Client: A glutamate on one of the target's helices sits among the VL loops of my antibody Fv. What would suit it and the surface around it?

The target is a peptidoglycan-associated lipoprotein from Acidobacteriota: MRVSKSLTPLSLSALLAVGLGVACSKPKPAPAPAPAPAPAPVAAPAPAPAPAGPTAEELAQQRRDAEMKQYAADKAAALKNIHFDFDKSDIMESDRPTLQGIADFMKKYSDVKIQVAGNCDERGTNEYNLALGNRRAAAALDYLKGLGVDESRVSTISYGKEKPLCSDSNEACWSQNRRDEFTATTEHVAQ

The starting Fv, numbered sequentially along each chain, is: VH: QVHLVQSGAEVKKPGASVKVSCKASGYTSPDNLIHWVRQAPGQRLEWMGWIEVGEGKTRYSQKFQDRVTITRDTSASTAYMELSSLRSEDTAVYYCALQRIGEGIDTLDIWGQGTMVTVSS VL: DIVMTQSPDSLAVSLGERATINCKSSQNLLDIYDQKNYLAWYQQKPGQPPKLLFYWASTRASGVPDRFSGSGSGTDFTLTISSLQAEDVAVYYCHQYYALPQTFGGGTKVEIK

Co-folded model of the target and the binder:
């Protein structure tokens, strides 16, 4: 059934009874209201022109929003990890396109700064791997510098073996941990 | 040149423990790993575990994890492997082998001479 | 555990002839990032420790004669002695160091026919 759209007439009766409740709250008389008789509402509802399209400020905001969306996509596509052979800090041939992509991204967004974090697998001491991570981060910085990136826009850090992506005792995991990570430390801002 | 010199042969009864030493002569980095590998007569080599010399971090084969302890004494340039609750099937030659970190070689190129451990009643 | 299977178990070869030793792993030993196979070969003579012949499947260890070669990728690997010499009589082991526990093949005994 049927329940019904109690649009019921009761809706109206309920409302009408409410008048009491409001009157019962007796605040002290407020200071005299001062509003001068309002300006005549001259502009009767002259038919508001249909929105003729976005204002100049609305168009500018749409452009900035689109630019920030493009920036986020470009950043995600560019800032990928690079990897290293066991016990080495040389840039692998297979990672040169990744570093070129990072350099291109930084040239497109000249206000962006990044950090390169060098990382190692579990083998070796913390001290050795901190130094190896520093060499891995420095190698990426030097490569980016050779691609025309201003080194003042790139900082380096080493996590050694302290920030593993995985902890399995096999080469699939160790090779993932032998990496540099790239993160934006100063983000692009659309003007 | 690095050489690994192991302690001498041992004869043990079932239920006993054995502790084999492996002394490195020549320069060895504290970053290096010392592996322990055994070989029963006529059988394949069997990896037991390793120790990272500088920090003492170990990894064990699960087969041996409840009976093997690998340790080191950095001042003596010596690693030790102790196997407890010995059984006759633990009769084997026990080798130490070096994996050199910092040299770019990712496997075992320097081996001790081996230590024969015989478990018999 | 990665199982390493060698064939044959023994091999008799005339001096100067080719000896071929096969090794299969139960898992892929090729790392996608560095494109290296984590497979080694060892030679062992009686009373002696193993001697490293090859690592990364085909990289020759120092002092290993040119008649030895290592090949293969993934799960199938081969050690070849192109012209067998008397001093090559030994047991040969393959070894995976891709994952812990590291594991060895059962060995191939090479003899003079």
């Amino acid at each position: 059934m049927r329940v019904s759209k109690s649009l019921t007439p009761l809706s109206l009766s309920a409302l009408l009874a409410v008048g009491l409740g409001v009157a019962c709250s007796k605040p002290k008389p407020a200071p005299a209201p001062a509003p001068a008789p309002a300006p005549a509402p001259v502009a009767a509802p002259a038919p508001a022109p249909a929105p003729a399209g976005p204002t100049a400020e609305e168009l500018a905001q749409q452009r900035r929003d689109a630019e920030m969306k493009q920036y986020a996509a470009d950043k995600a596509a560019a800032l990928k990890n690079i990897h290293f052979d066991f016990d080495k800090s040389d840039i692998m041939e297979s990672d040169r396109p990744t570093l070129q992509g990072i350099a291109d991204f930084m040239k497109k967004y000249s206000d962006v700064k990044i950090q390169v974090a060098g990382n190692c697998d579990e083998r070796g001491t913390n001290e050795y791997n901190l130094a190896l991570g520093n060499r891995r981060a420095a190698a990426a910085l030097d490569y980016l510098k050779g691609l025309g990136v201003d080194e003042s826009r790139v900082s380096t850090i080493s996590y050694g073996k302290e920030k593993p992506l995985c902890s399995d005792s096999n080469e699939a995991c160790w090779s993932q941990n032998r990496r540099d990570e790239f993160t934006a430390t100063t983000e692009h801002v659309a003007q | 040149q690095v050489h690994l010199v192991q302690s001498g042969a041992e004869v043990k009864k079932p239920g006993a423990s054995v502790k084999v030493s492996c002394k490195a002569s020549g320069y060895t980095s504290p970053d290096n790993l010392i592996h322990w590998v055994r070989q029963a007569p006529g059988q394949r080599l069997e990896w037991m575990g390793w120790i990272e010399v500088g920090e003492g971090k170990t990894r064990y084969s699960q087969k041996f994890q409840d009976r093997v302890t690998i340790t080191r004494d950095t001042s003596a340039s010596t690693a030790y492997m102790e196997l407890s609750s010995l059984r006759s099937e633990d009769t084997a030659v026990y080798y130490c082998a070096l994996q050199r970190i910092g040299e770019g070689i990712d496997t075992l190129d320097i081996w001790g001479q081996g230590t024969m451990v015989t478990v018999s009643s | 555990d990665i199982v390493m299977t060698q064939s044959p178990d023994s091999l008799a070869v005339s001096l100067g002839e080719r000896a071929t030793i096969n090794c299969k792993s139960s898992q892929n030993l090729l790392d996608i990032y560095d494109q290296k196979n984590y497979l080694a070969w060892y030679q062992q003579k009686p009373g002696q420790p193993p001697k490293l012949l090859f690592y990364w499947a085909s990289t020759r260890a120092s002092g290993v004669p040119d008649r030895f070669s290592g090949s293969g990728s993934g799960t199938d690997f081969t050690l070849t002695i192109s012209s067998l010499q008397a001093e090559d009589v030994a047991v040969y082991y393959c070894h995976q160091y891709y994952a812990l526990p590291q594991t060895f093949g059962g060995g191939t005994k090479v003899e003079i026919k």

Consultant: That is E171. Every structure and outcome here comes from prediction, and none from measurement. VL faces E171, D85 and their neighbours, while VH covers F86, D87 and the stretch from E122 to Y128. Residues labelled VH or VL are the binder's; unlabelled ones are the target's.

Client: What happens with VH K57R, VL Y33F and VL Y38G together?

Consultant: Predicted affinity is far lower, and no reliable pose emerges. In the starting design, VL Y38 hydrogen-bonds to E171, VL Y33 rests against H83, S175 and Q176, and VH K57 has no lasting contact. Glycine removes a side chain that holds E171, a plausible cause, though the replacements cannot be separated.

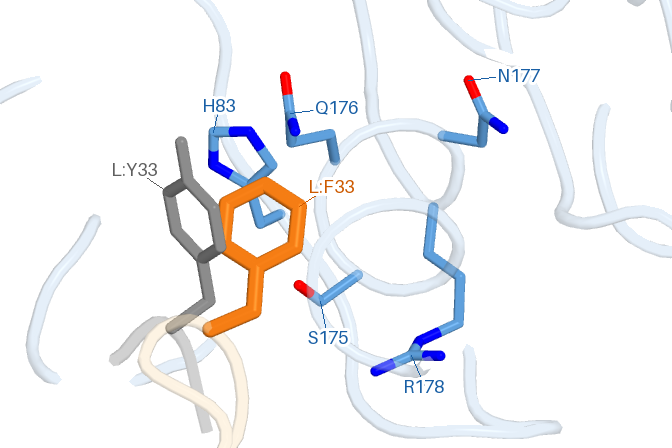
VL Y33F is laid onto the earlier pose near H83, S175 and Q176, with the old side chain gray, the new one orange and target residues blue. Each close-up shows one of several predicted models, with close polar atoms joined by dashes; the discussion ignores those that don't recur across predictions.

Client: And VH D31W with VH G102N, in CDR-H1 and CDR-H3?

Consultant: This variant is expected to be a much weaker binder, and its placement is uncertain. VH D31 normally hydrogen-bonds to T125 and lies against Y128, while the VH G102 backbone bonds to D87. Tryptophan may crowd the first spot, or losing glycine may strain the loop.

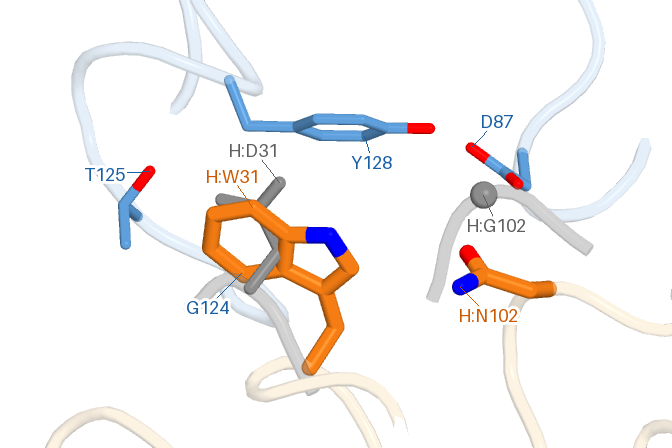
VH D31W and VH G102N are shown with D87, G124, T125 and Y128.

Client: What about VL D34S alone, in CDR-L1?

Consultant: The modelled interface improves, making this the incumbent, the best design so far. The aspartate forms a salt bridge with R178 but sits close to the acidic D85 and E171. Serine only grazes D85 and M92. VH D106 also loses both its bridge to R123 and its closeness to E171. Relief from repulsion apparently outweighs the lost bridges.

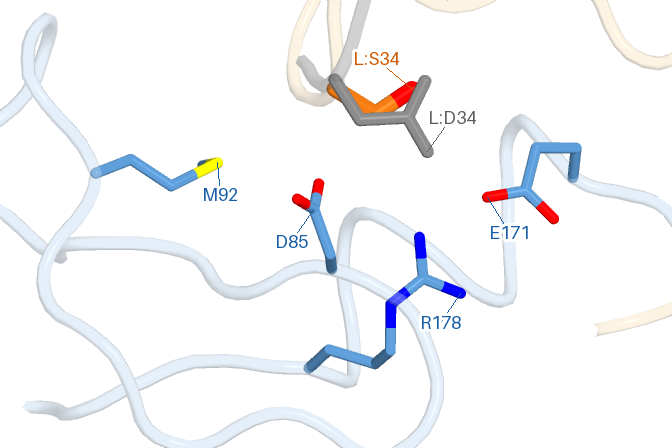
VL D34S is shown with D85, M92, E171 and R178.

Client: How does VL K36F fare in the same loop?

Consultant: Predicted affinity is lower. Lysine's salt bridge with D85 gives way to simple contact with a ring. A carboxylate generally favors a positive charge or a hydrogen-bond donor, and phenylalanine offers neither.

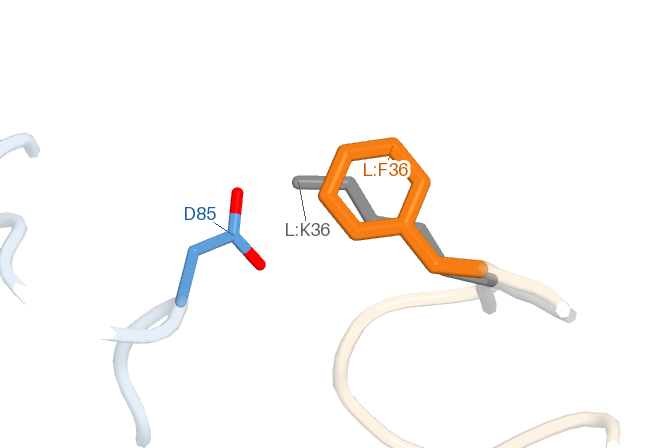
VL K36F is shown beside D85.

Client: Suppose VH E52L, in CDR-H2, comes with VL D31S.

Consultant: The pair is expected to give a stronger binder and becomes the incumbent. VL D31 holds a negative charge against E171; serine hydrogen-bonds to that glutamate instead, giving up a bond to S175. VH L52 covers G124 and T125 as the glutamate does, without a charge to bury, although VH E55 no longer packs against N126. Either replacement could account for the gain.

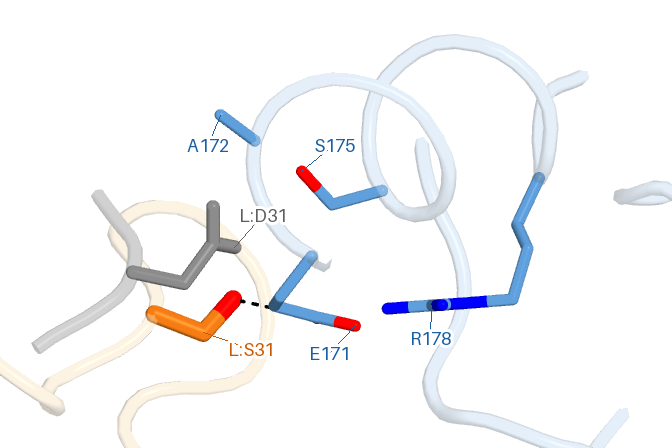
VL D31S is shown with E171, A172, S175 and R178.

Client: What of VH D31Y, VL Y33N and VL Q35G?

Consultant: The modelled interface deteriorates. VH Y31 touches T125 and Y128 but lacks the aspartate's hydrogen bond to T125. VL N33 gains a bond to S175 and keeps H83, yet no longer reaches Q176. VL position 35 has no stable contact either way. The lost bond or the lost ring may be responsible.

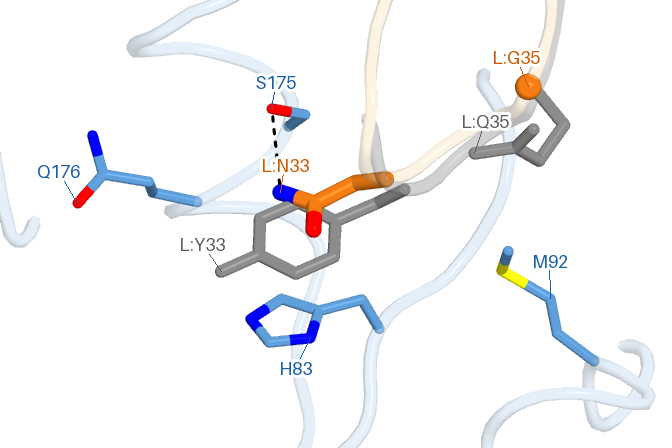
VL Y33N and VL Q35G are shown with H83, M92, S175 and Q176.

Client: And VL K36H?

Consultant: Predicted affinity is about the same, so the incumbent stays. Histidine hydrogen-bonds to D85 in place of the salt bridge. Set beside the phenylalanine result, this suggests that a polar partner for D85 matters more here than a full charge.

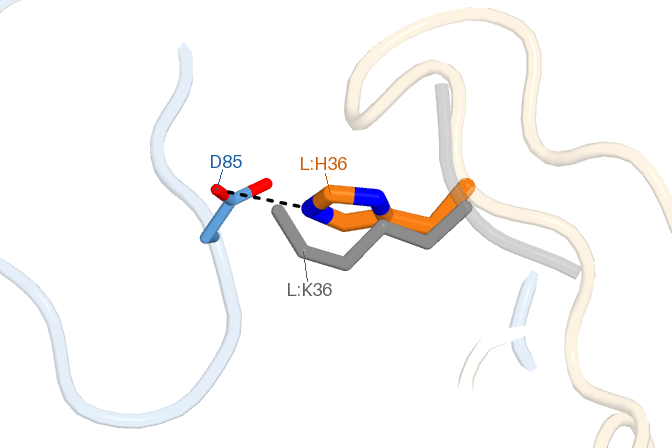
VL K36H is shown beside D85.

Client: How about VH G102S, VL Y33L and, in CDR-L3, VL L100I?

Consultant: That variant is expected to be a weaker binder. VH S102 leans on Y128 and drops its backbone bond to D87, though VH G104 picks one up. VH I101 shifts from Y128 to R123, and VH L52 leaves T125. VL L33 keeps the tyrosine's partners, while VL I100 holds S169 but misses W174. The rearranged CDR-H3 and the lost W174 contact are both suspects.

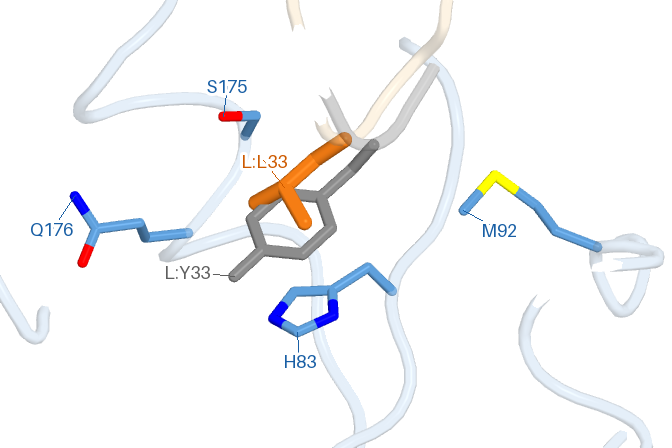
VL Y33L is shown with H83, M92, S175 and Q176.

Client: What do VH P30R, VL Y33F and VL L100V do?

Consultant: They lower the predicted affinity. Where proline merely brushes T125, VH R30 lies against it and forms a salt bridge with E127. VL F33 keeps the tyrosine's partners. VL V100, like isoleucine, retains S169 and loses W174. Leucine may reach that indole better than side chains branching near the backbone, though no variant isolates this.

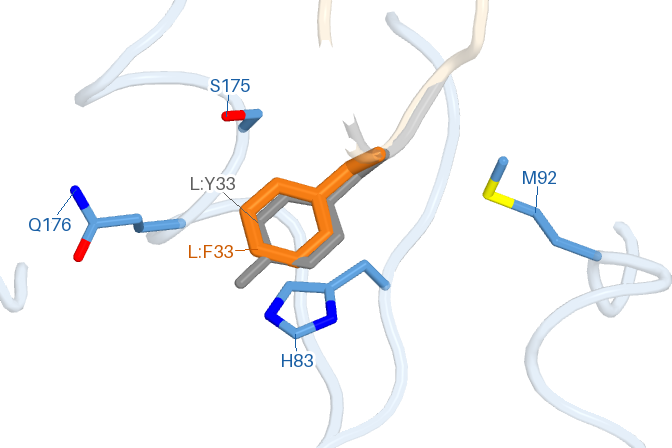
VL Y33F is shown with H83, M92, S175 and Q176.

Client: And VH D31L with VH I101N?

Consultant: The modelled interface deteriorates sharply. VH L31 keeps Y128 but cannot hydrogen-bond to T125. Isoleucine at VH 101 spans F86 and Y128, whereas asparagine touches only F86. VH L33 also comes away from R123. A polar amide probably suits those aromatic rings poorly, but the lost T125 bond may share the blame.

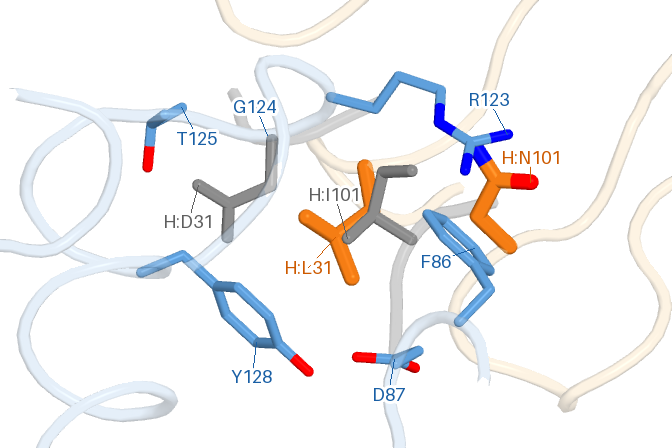
VH D31L and VH I101N are shown with F86, D87, R123, G124, T125 and Y128.

Client: What does VH L33W do by itself, in CDR-H1?

Consultant: A weaker binder is expected. Tryptophan keeps leucine's contact with R123 and adds F86. VH I101 now touches D87, and VL Y98 gains contact with N170 and a hydrogen bond to the A172 backbone. These additions do not explain the decline, and they show that more contact need not mean a better fit.

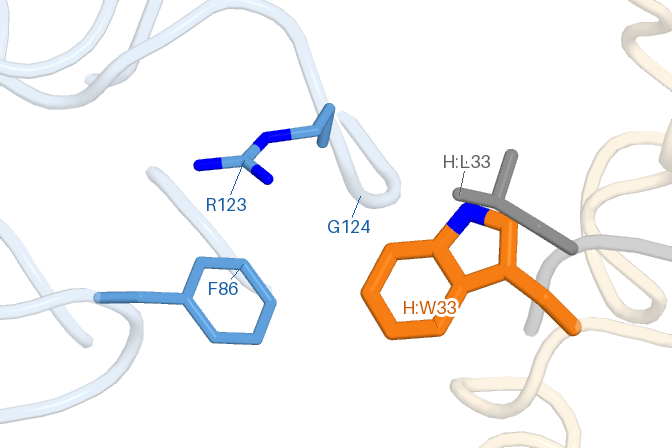
VH L33W is shown with F86, R123 and G124.

Client: What about VH G102N with VL S34R?

Consultant: Predicted affinity is much lower. VL R34 forms a salt bridge with D85, which serine hardly touches, but VL K36 loses its own, so the bridge merely changes hands. VH N102 abandons the D87 backbone bond for contact with Y128, which VH I101 loses. Serine there shows the same pattern, hinting that glycine preserves the loop's shape.

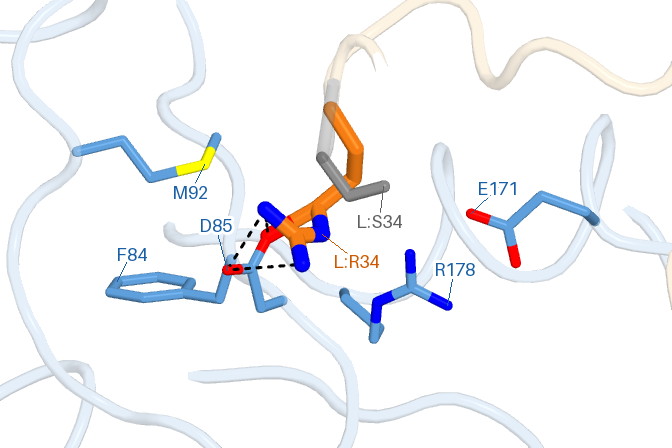
VL S34R is shown with F84, D85, M92, E171 and R178.

Client: And VL I32P, VL K36S and VL Y38K, all in CDR-L1?

Consultant: The modelled interface improves, and this variant takes over as incumbent. VL K38 trades tyrosine's hydrogen bond to E171 for salt bridges with both E171 and D85, despite lying near the positive R178. VL S36 hydrogen-bonds to D85 in place of the old bridge, and VL P32 settles against E171 and A172, where isoleucine has no steady contact. VL S34 now rests on D85 and VH G104 bonds to D87, though VH D106 comes near the like-charged D85. A lysine between the acids is an appealing explanation, but the credit belongs to the set.

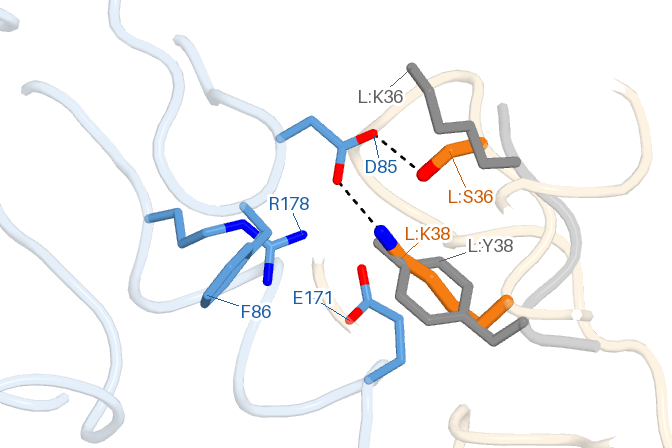
VL Y38K and VL K36S are shown with D85, F86, E171 and R178.

Client: How do VL S31N, VL Y33F and VL L100H fare?

Consultant: This is expected to be a far weaker binder, with no dependable pose. In the incumbent, VL S31 bonds to E171, VL Y33 covers H83, S175 and Q176, and VL L100 meets S169 and W174. Phenylalanine keeps those contacts in an earlier variant, so I suspect the larger asparagine or the polar histidine.

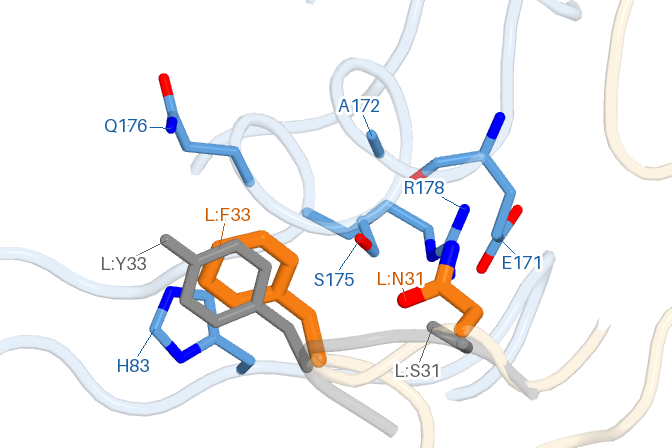
VL Y33F and VL S31N are laid onto the earlier pose near H83, E171, S175 and Q176.

Client: What about VH L33S with VL S31R?

Consultant: Predicted affinity falls steeply, and the binding position is unresolved. Serine may be too short to replace VH L33 against R123. Arginine complements E171 in charge, but may not fit where VL S31 bonds to it, and R178 is nearby. Both ideas are conjecture.

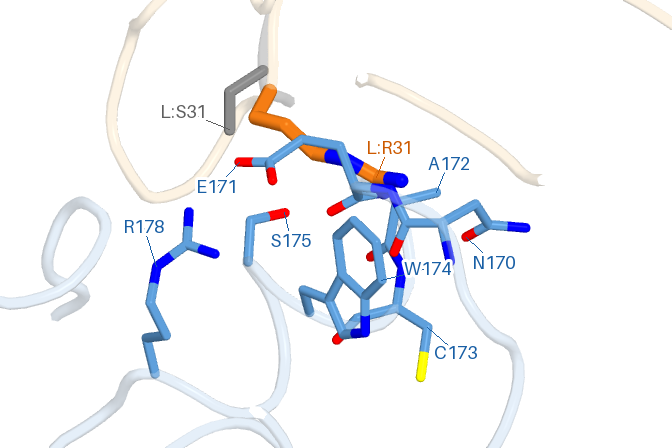
VL S31R is laid onto the earlier pose near E171, A172, S175 and R178.

Client: And VL Q35R, VL S36T and VL L100S?

Consultant: The modelled interface deteriorates severely, leaving no trustworthy pose. VL Q35 has no regular contact to lose, and threonine retains the hydroxyl that VL S36 offers D85. Removing the leucine that lies against W174 seems the likeliest cause, though it is not isolated.

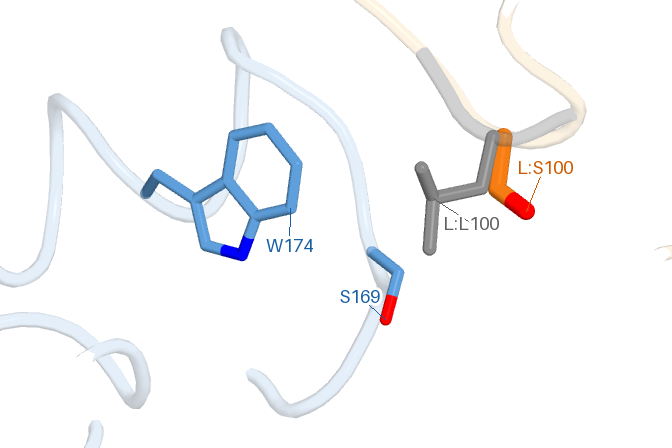
VL L100S is laid onto the earlier pose beside S169 and W174.

Client: What happens with VL Y98N and VL L100G?

Consultant: Predicted affinity is far lower, and the complex cannot be placed with confidence. In the incumbent, VL Y98 and VL L100 make backbone-to-backbone hydrogen bonds with E171 and S169 respectively, and pack against E171 and W174. Smaller side chains could still allow those bonds, but may leave CDR-L3 too loose to hold them.

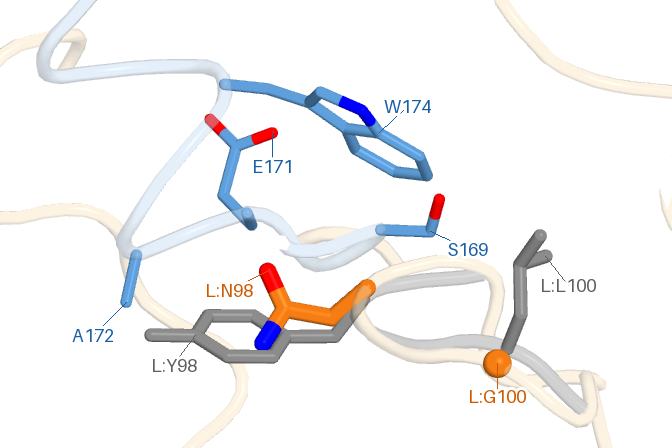
VL Y98N and VL L100G are laid onto the earlier pose with S169, E171, A172 and W174.

Client: Which design is best overall?

Consultant: The incumbent, carrying VH E52L and VL D31S, I32P, D34S, K36S and Y38K. It is expected to be a much stronger binder than the start, and its interface is predicted with confidence.

Its sequence is: VH: QVHLVQSGAEVKKPGASVKVSCKASGYTSPDNLIHWVRQAPGQRLEWMGWILVGEGKTRYSQKFQDRVTITRDTSASTAYMELSSLRSEDTAVYYCALQRIGEGIDTLDIWGQGTMVTVSS VL: DIVMTQSPDSLAVSLGERATINCKSSQNLLSPYSQSNKLAWYQQKPGQPPKLLFYWASTRASGVPDRFSGSGSGTDFTLTISSLQAEDVAVYYCHQYYALPQTFGGGTKVEIK

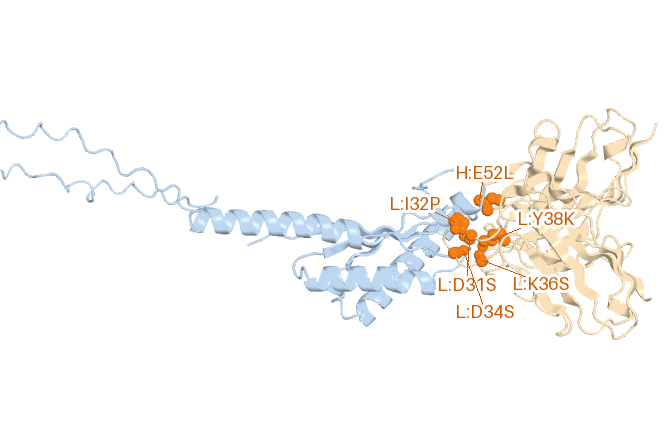
The whole final complex shows the target in pale blue and the binder in pale orange, with side chains that differ from the start as orange spheres.

Client: So what does this target want from a binder?

Consultant: Around D85 and E171, the predictions favor serine over aspartate at VL 34 and a hydrogen-bond donor at VL 36. As parts of combinations, they also favor serine at VL 31, proline at VL 32, lysine at VL 38 and leucine at VH 52.

They support keeping VH I101 against F86 and Y128, VH G102 by D87, VH D31 at T125, VH L33 on R123, VL Y98 on E171 and VL L100 against W174, though most of that evidence comes from grouped replacements. The salt bridges from VH E55 to K161 and VH R59 to E122 persist but go untested.

The predictions disfavor acids in CDR-L1 facing the target's acids, phenylalanine at VL 36 and tryptophan at VH 33. Variants with arginine at VL 31 or VL 34 also fare badly, so opposite charge appears to help only where the side chain fits.